# Substitutions in a minibinder against translation initiation factor 1A

A phenylalanine on a loop, close to a tryptophan and flanked by charged residues, marks the site considered here on translation initiation factor 1A from Thermoprotei. An 87-residue minibinder meets this loop and the neighbouring surface with two helices. All structures and effects on binding described here come from computation rather than experiment.

Target sequence: MVKKKQEEAPKEIPLPSEGQVICVVTGAMGAEWIKVLCTDSVERVARIPGKFRKRVWIAPGDIVLCVPWDFRADRADVIYRYEKHEKKYLIDKGIVPKELLELAGT

Starting binder: SEEEEARLQRQLDAVNDQIDAEQGPVMLEIIRRERAAQAAGDEALLAELQAQARATRAQFRPLFQRLSVLTDQLLAVEEENRRRRAQ

Structure prediction before any mutation:
Amino acid sequence: MVKKKQEEAPKEIPLPSEGQVICVVTGAMGAEWIKVLCTDSVERVARIPGKFRKRVWIAPGDIVLCVPWDFRADRADVIYRYEKHEKKYLIDKGIVPKELLELAGT
Amino acid sequence: SEEEEARLQRQLDAVNDQIDAEQGPVMLEIIRRERAAQAAGDEALLAELQAQARATRAQFRPLFQRLSVLTDQLLAVEEENRRRRAQ
């Protein structure tokens, strides 16, 4: 099978779509839950879905993409964890303000 | 009490496991397709998938509401137990 070399487009970094928000991890609350501070300035407790939890290590200072629960804005589910180069991009573009990272203790 | 904390934790684990078993595979697939549609610039497909995600979340909302109550109760009991141990 021949790979399409011309599809070396810029990496696709997931950005928030409807109902999604980017957050900085501030702490852990056991294996299933993390504390986050989000770009909308809301602190949340986020659930790490089980298949996600088994595959990905999430630590304070990481940046995650979350979906706030539709009936409770201070809760969310994690749907993506940004890799180190993606985190750098989000910071460089101002999508995640450096002030937010400082408040999260990173 | 520590007994109350352990009971709430077991109840919370059971609800969380149910969400992971029933909603998890459906939501994971929708999210994967959303990312692909977004990358392809397929706005119509992305909107359809977003509607599917909203519908799925609504379907499971009662289970998430139960999880919300258990999490609040557990946090309160954990804080009280922490205070008691610190005395």

Each variant is compared with the parent sequence, meaning the best design up to that point. Target residues are labelled as such, and all others belong to the binder.

## 1. I19D and Q65L

I19 on helix 1 grazes target R47, while Q65 on helix 2 rests against target F71. With I19D and Q65L, the modelled complex seems more loosely bound. L65 keeps its contact, and D19 forms a salt bridge to target R47 as D20 loses its own, suggesting that the acids compete. R57 and R61 also lose packing, but neither substitution is tested alone.

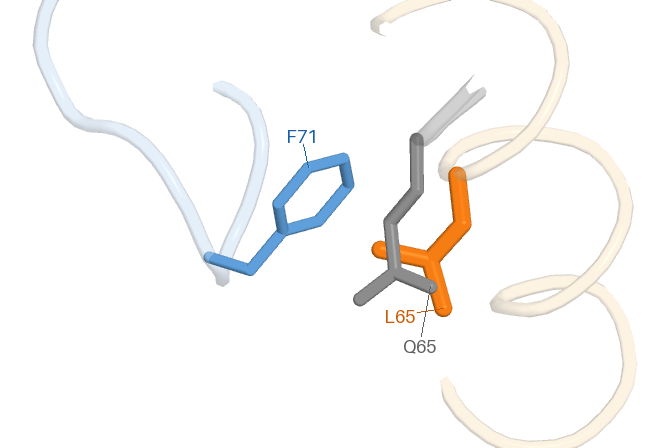
Q65L beside target F71, with the old side chain gray, the new one orange and target residues blue. Each close-up shows one of several predicted models, with close polar atoms joined by dashes; a bond that most other predictions lack is treated as absent in the text.

## 2. N16E and F64W

N16 on helix 1 lightly contacts target E32 and R47, and F64 on helix 2 lies against target W69 and F71. N16E with F64W leaves the binder's predicted hold much looser than that of the parent sequence. No reliable binding arrangement emerges, so repulsion from target E32 and crowding by the tryptophan are only possibilities.

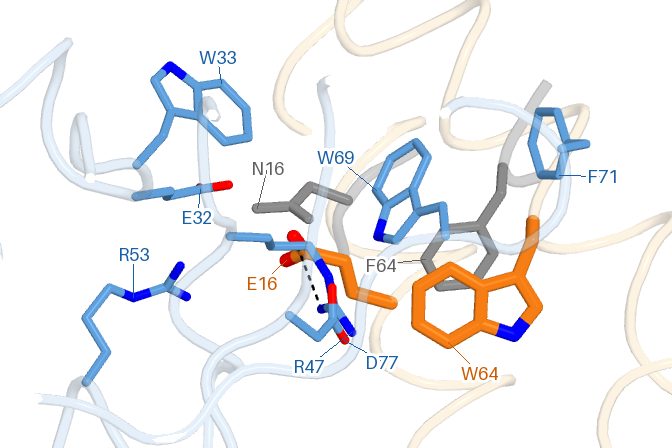
F64W and N16E with target E32, R47, W69 and F71.

## 3. L28A and R54L

L28 on helix 1 touches target K51, and R54 on helix 2 pairs with target E18. In this binder, L28A with R54L does not appreciably alter predicted binding. Neither new residue keeps a consistent contact, so both original interactions appear dispensable.

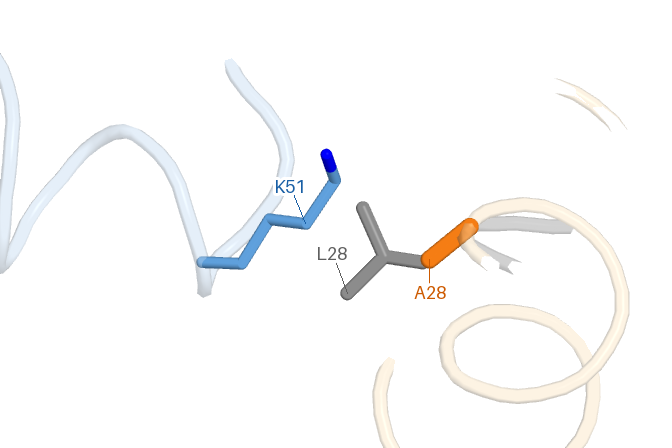
L28A beside target K51.

## 4. Q65E

Q65 sits against target F71. With Q65E, the modelled complex seems more tightly bound, and this variant becomes the parent sequence. E65 retains the contact. Elsewhere, N16 settles against target R47 and T71 against target M29, although D17 approaches the like-charged target E32. A small shift in the binder's seating may contribute, since the local contact does not explain the gain.

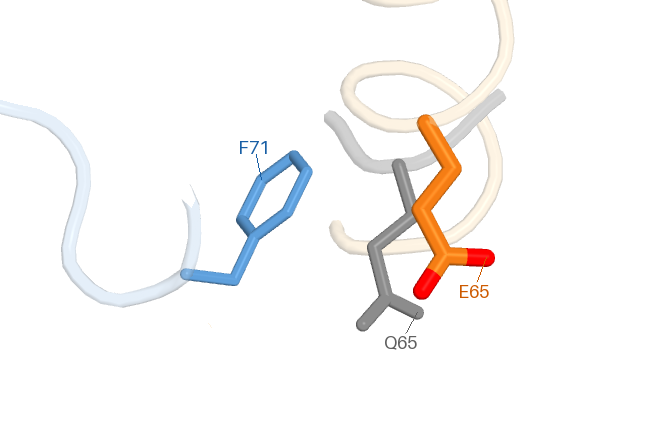
Q65E beside target F71.

## 5. N16I and R61N

N16 now hydrogen-bonds to target E32 and R47, while R61 on helix 2 leans on target F71. N16I with R61N leaves the predicted hold far looser. Both replacements only brush the target, and L12 loses target W33. Lost hydrogen bonds and shorter reach at position 61 plausibly outweigh new polar contacts from E34 and R57.

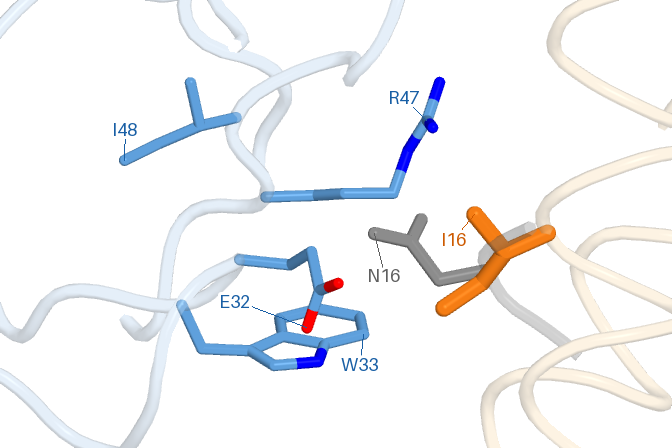
N16I with target E32, W33, R47 and I48.

## 6. S68Y

S68 on helix 2 touches target F71 and hydrogen-bonds to target R72. In this binder, S68Y sharply reduces predicted binding. Y68 lies against target R72 and R75 and still bonds to the former, but a backbone hydrogen bond and the target F71 contact disappear. The ring is probably too bulky for this close approach.

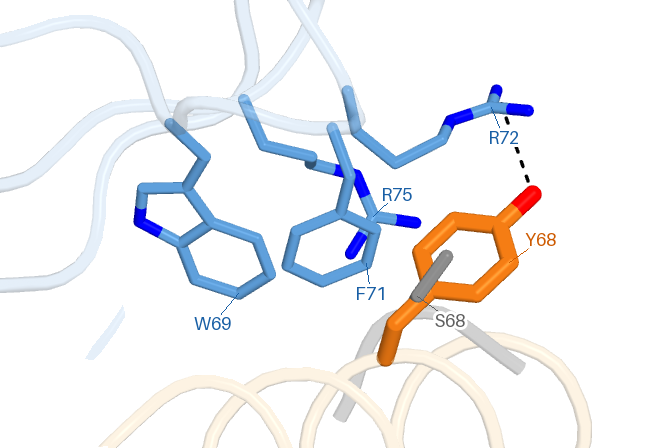
S68Y with target W69, F71, R72 and R75.

## 7. F64I

F64 contacts target R47, W69 and F71 in the parent sequence. With F64I, the modelled complex seems far more loosely bound. I64 reaches both aromatic residues but loses target R47, and packing by L12, N16 and T71 also goes. A branched aliphatic side chain apparently seats the binder less well than the flat phenyl ring.

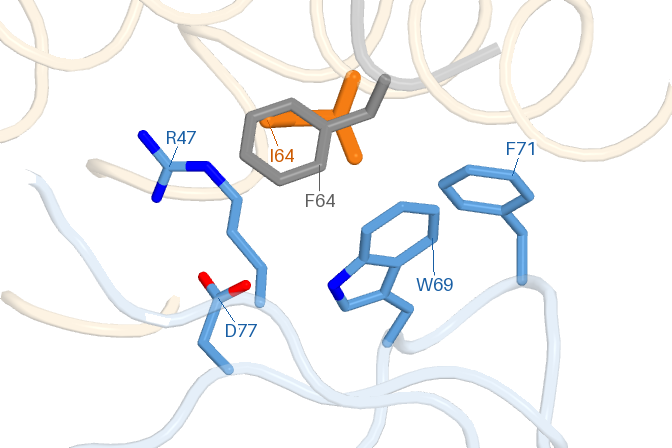
F64I with target R47, W69, F71 and D77.

## 8. R35F and L75F

R35 on helix 1 rests on target P14 and Y80, and L75 on helix 2 on target M29. R35F with L75F leaves the predicted hold tighter, and both are carried forward. Keeping those contacts, F35 adds target L65 and I79, while F75 adds target W33 and V45. Fuller coverage of two hydrophobic patches likely outweighs some packing lost elsewhere, though each ring's share is unresolved.

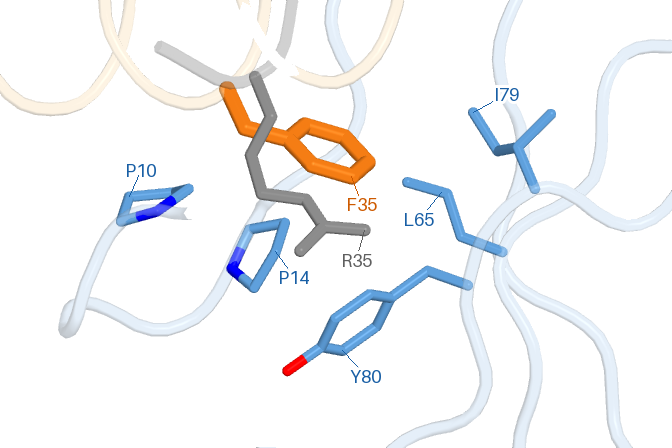
R35F with target P14, L65, I79 and Y80.

## 9. D20M and F64A

D20 on helix 1 forms a salt bridge with target R47 and a hydrogen bond to the backbone of target G50; F64 meets target W69 and F71. In this binder, D20M with F64A reduces predicted binding. M20 makes neither polar interaction, and A64 keeps only target F71. Either loss could be responsible, while a new contact between S68 and target W69 may cushion the effect.

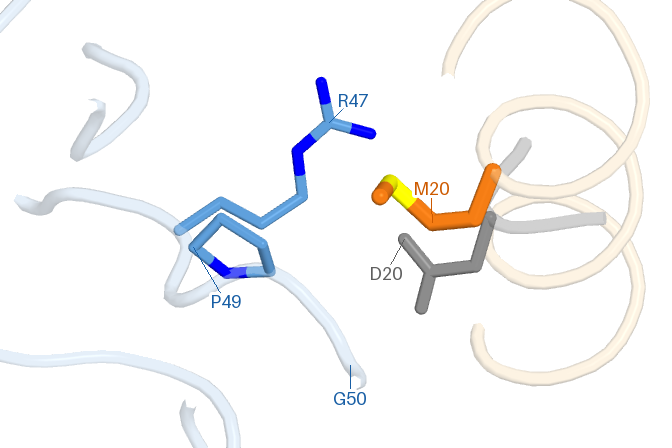
D20M with target R47, P49 and G50.

## 10. N16H

N16 hydrogen-bonds to target E32 and R47. With N16H, the modelled complex seems about as tightly bound, and the parent sequence stands. Histidine preserves both bonds, which probably explains the tolerance; its added packing against the same residues brings no evident benefit.

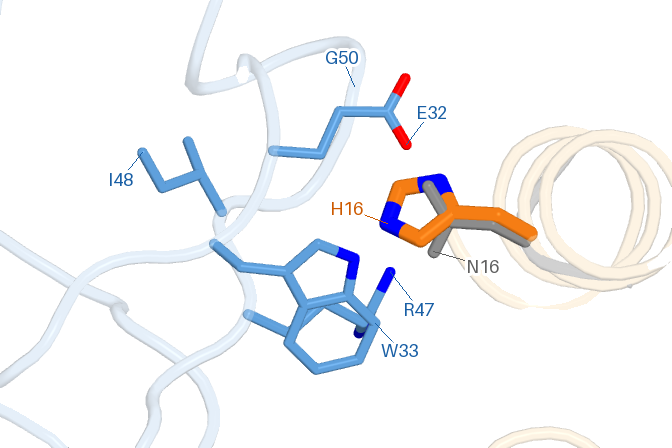
N16H with target E32, W33 and R47.

## 11. E65Y

E65 lies against target F71. E65Y leaves the predicted hold essentially as it was. Tyrosine touches the same ring and finds no new partner, suggesting that negative charge is not required here.

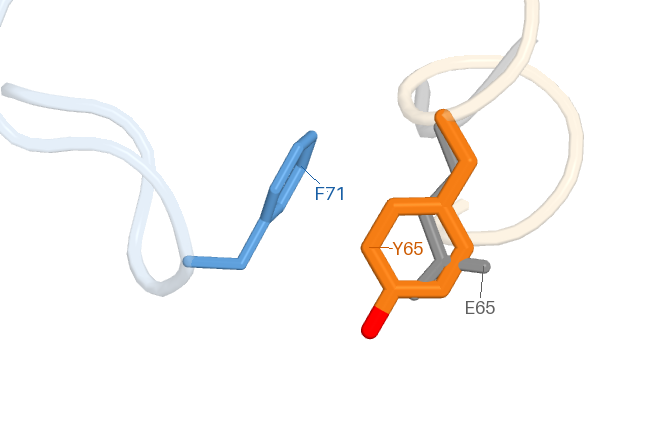
E65Y beside target F71.

## 12. A36N

A36 on helix 1 has no persistent contact with the target. In this binder, A36N does not noticeably alter predicted binding. Asparagine also finds no steady partner, consistent with a position outside the working interface.

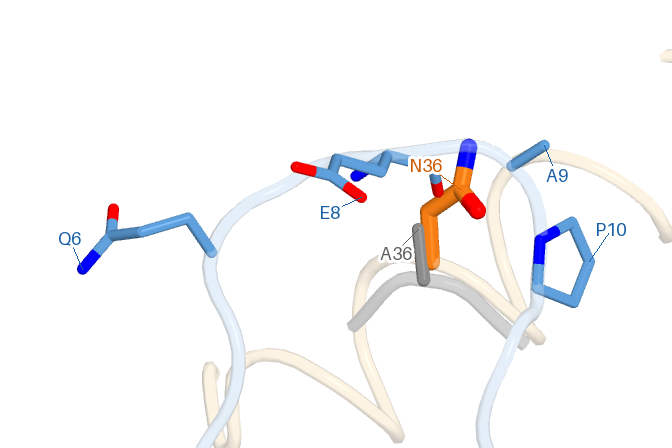
A36N with target Q6, E8, A9 and P10.

## 13. D20K and R61W

D20 engages target R47 and G50, while R61 pairs with target D70 and touches target F71. With D20K and R61W, the modelled complex seems much more loosely bound. K20 rests on target G50 and W61 on target F71, but both salt bridges vanish, although R57 takes up target D70. Placing lysine near target R47 may add repulsion.

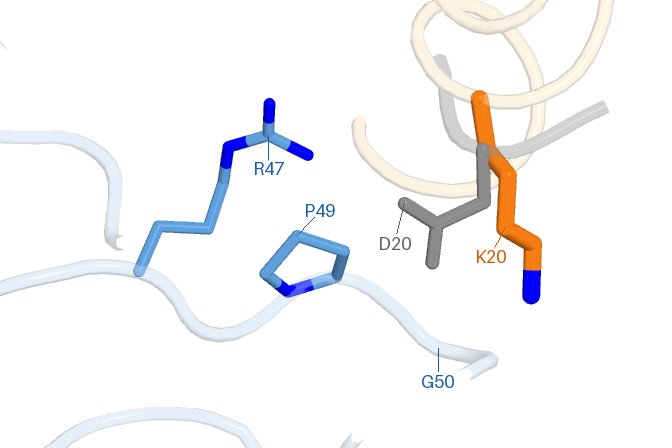
D20K with target R47, P49 and G50.

## 14. F35R and T71V

F35 covers target P14, L65, I79 and Y80, while T71 on helix 2 touches target W33 and hydrogen-bonds to target R75. F35R with T71V leaves the predicted hold looser. R35 retains only target P14, and V71, lacking a hydroxyl, only target W33. Nearby Q38 and A39 lose contacts too. Uncovering the hydrophobic patch and removing the hydrogen bond may both matter.

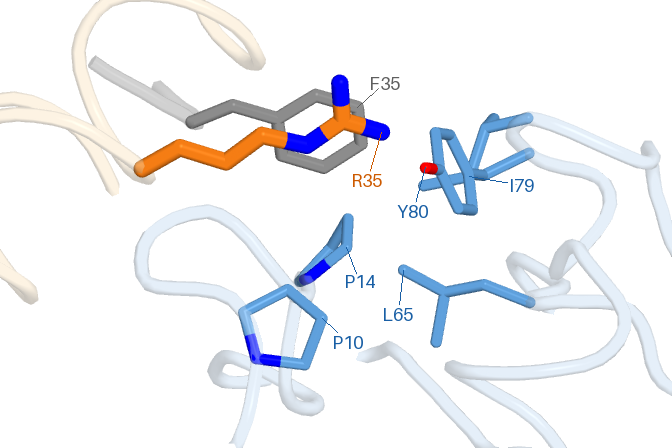
F35R with target P14, L65, I79 and Y80.

## 15. R61K

R61 forms a salt bridge with target D70 and lies along target F71. In this binder, R61K leaves predicted binding about the same. Lysine keeps the packing without the bridge, suggesting that a long side chain against the ring matters more than the ion pair.

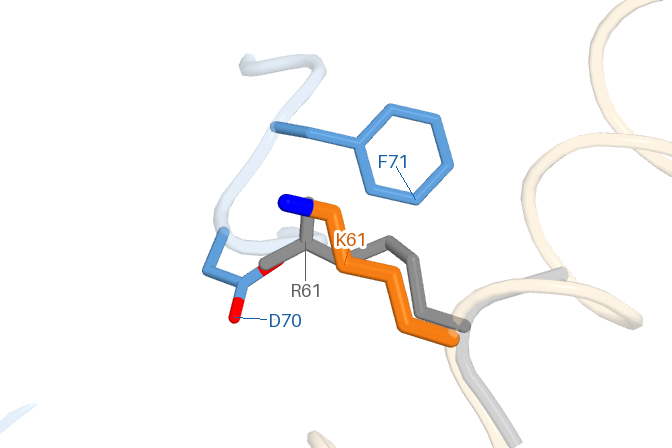
R61K with target D70 and F71.

## 16. E65D

E65 rests on target F71. With E65D, the modelled complex seems roughly as tightly bound. The shorter acid scarcely reaches the ring, and R61 loses its bridge to target D70, so neither interaction appears essential in this parent sequence.

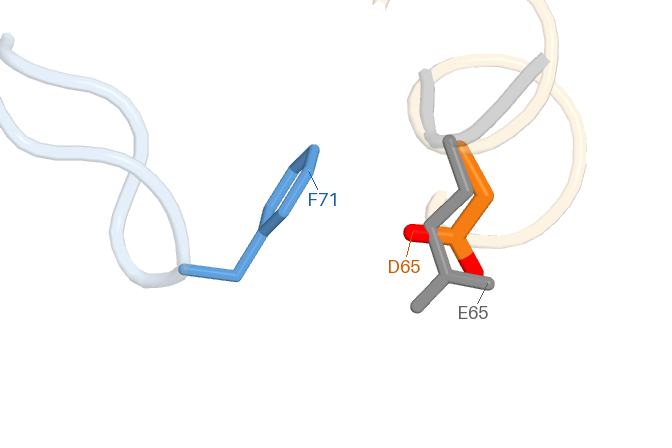
E65D beside target F71.

## 17. E34Q

E34 on helix 1 hydrogen-bonds to target Q20. E34Q leaves the predicted hold much as it was. The amide maintains the bond, which presumably needs no charge because its partner is neutral.

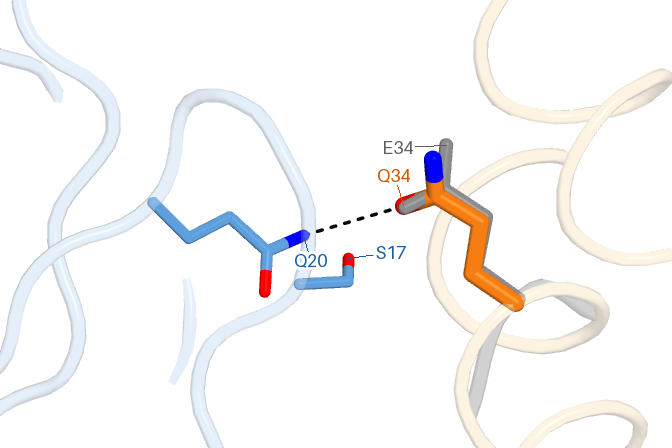
E34Q with target S17 and Q20.

## 18. D20G and L67Y

D20 bonds to target R47 and G50, and L67 on helix 2 lies against target W33 and W69. In this binder, D20G with L67Y has little net effect on predicted binding. Glycine gives up both polar interactions, while Y67 hydrogen-bonds to target W33 and presses against target R47 and W69. Tyrosine may compensate for the missing acid, or D20 may contribute less than its contacts suggest.

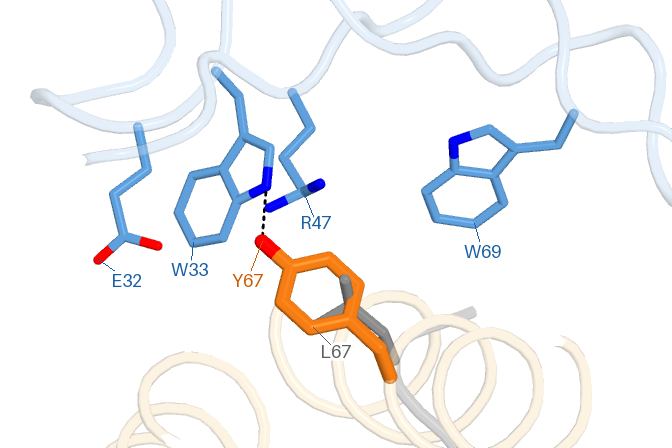
L67Y with target E32, W33, R47 and W69.

## What the predictions favor

The best design is variant 8, which carries R35F, Q65E and L75F and is predicted to bind far better than the start.

Final sequence: SEEEEARLQRQLDAVNDQIDAEQGPVMLEIIRREFAAQAAGDEALLAELQAQARATRAQFRPLFERLSVLTDQLFAVEEENRRRRAQ

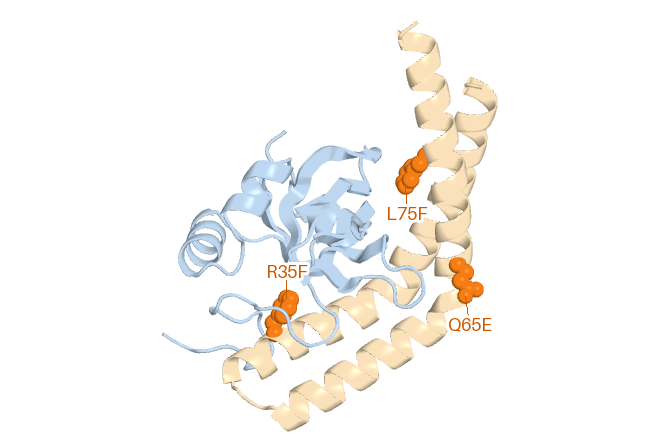
The final complex, with the target pale blue, the binder pale orange and side chains that differ from the start as orange spheres.

The predictions favor phenylalanine at binder position 64, against target W69 and F71, and a small serine at 68, beside target F71 and R72. Single substitutions support both choices. They also favor phenylalanines at 35, over target P14, L65, I79 and Y80, and at 75, over target M29, W33 and V45, although that benefit belongs to the pair.

Around these contacts, the models prefer a hydrogen-bonding residue at 16, such as asparagine or histidine, and a long basic one at 61. Aspartate at 20 complements target R47 but can be spared when 67 is tyrosine. Glutamate outperforms glutamine at 65, yet tyrosine and aspartate serve about equally in the final background. Positions 28, 34, 36 and 54 tolerate the replacements tried.

The clearest choices to avoid are isoleucine at 64 and a bulky ring at 68. Paired substitutions also argue, less directly, against tryptophan or alanine at 64, an acidic or hydrophobic residue at 16, a competing acid at 19, and a positive charge at 20 facing target R47.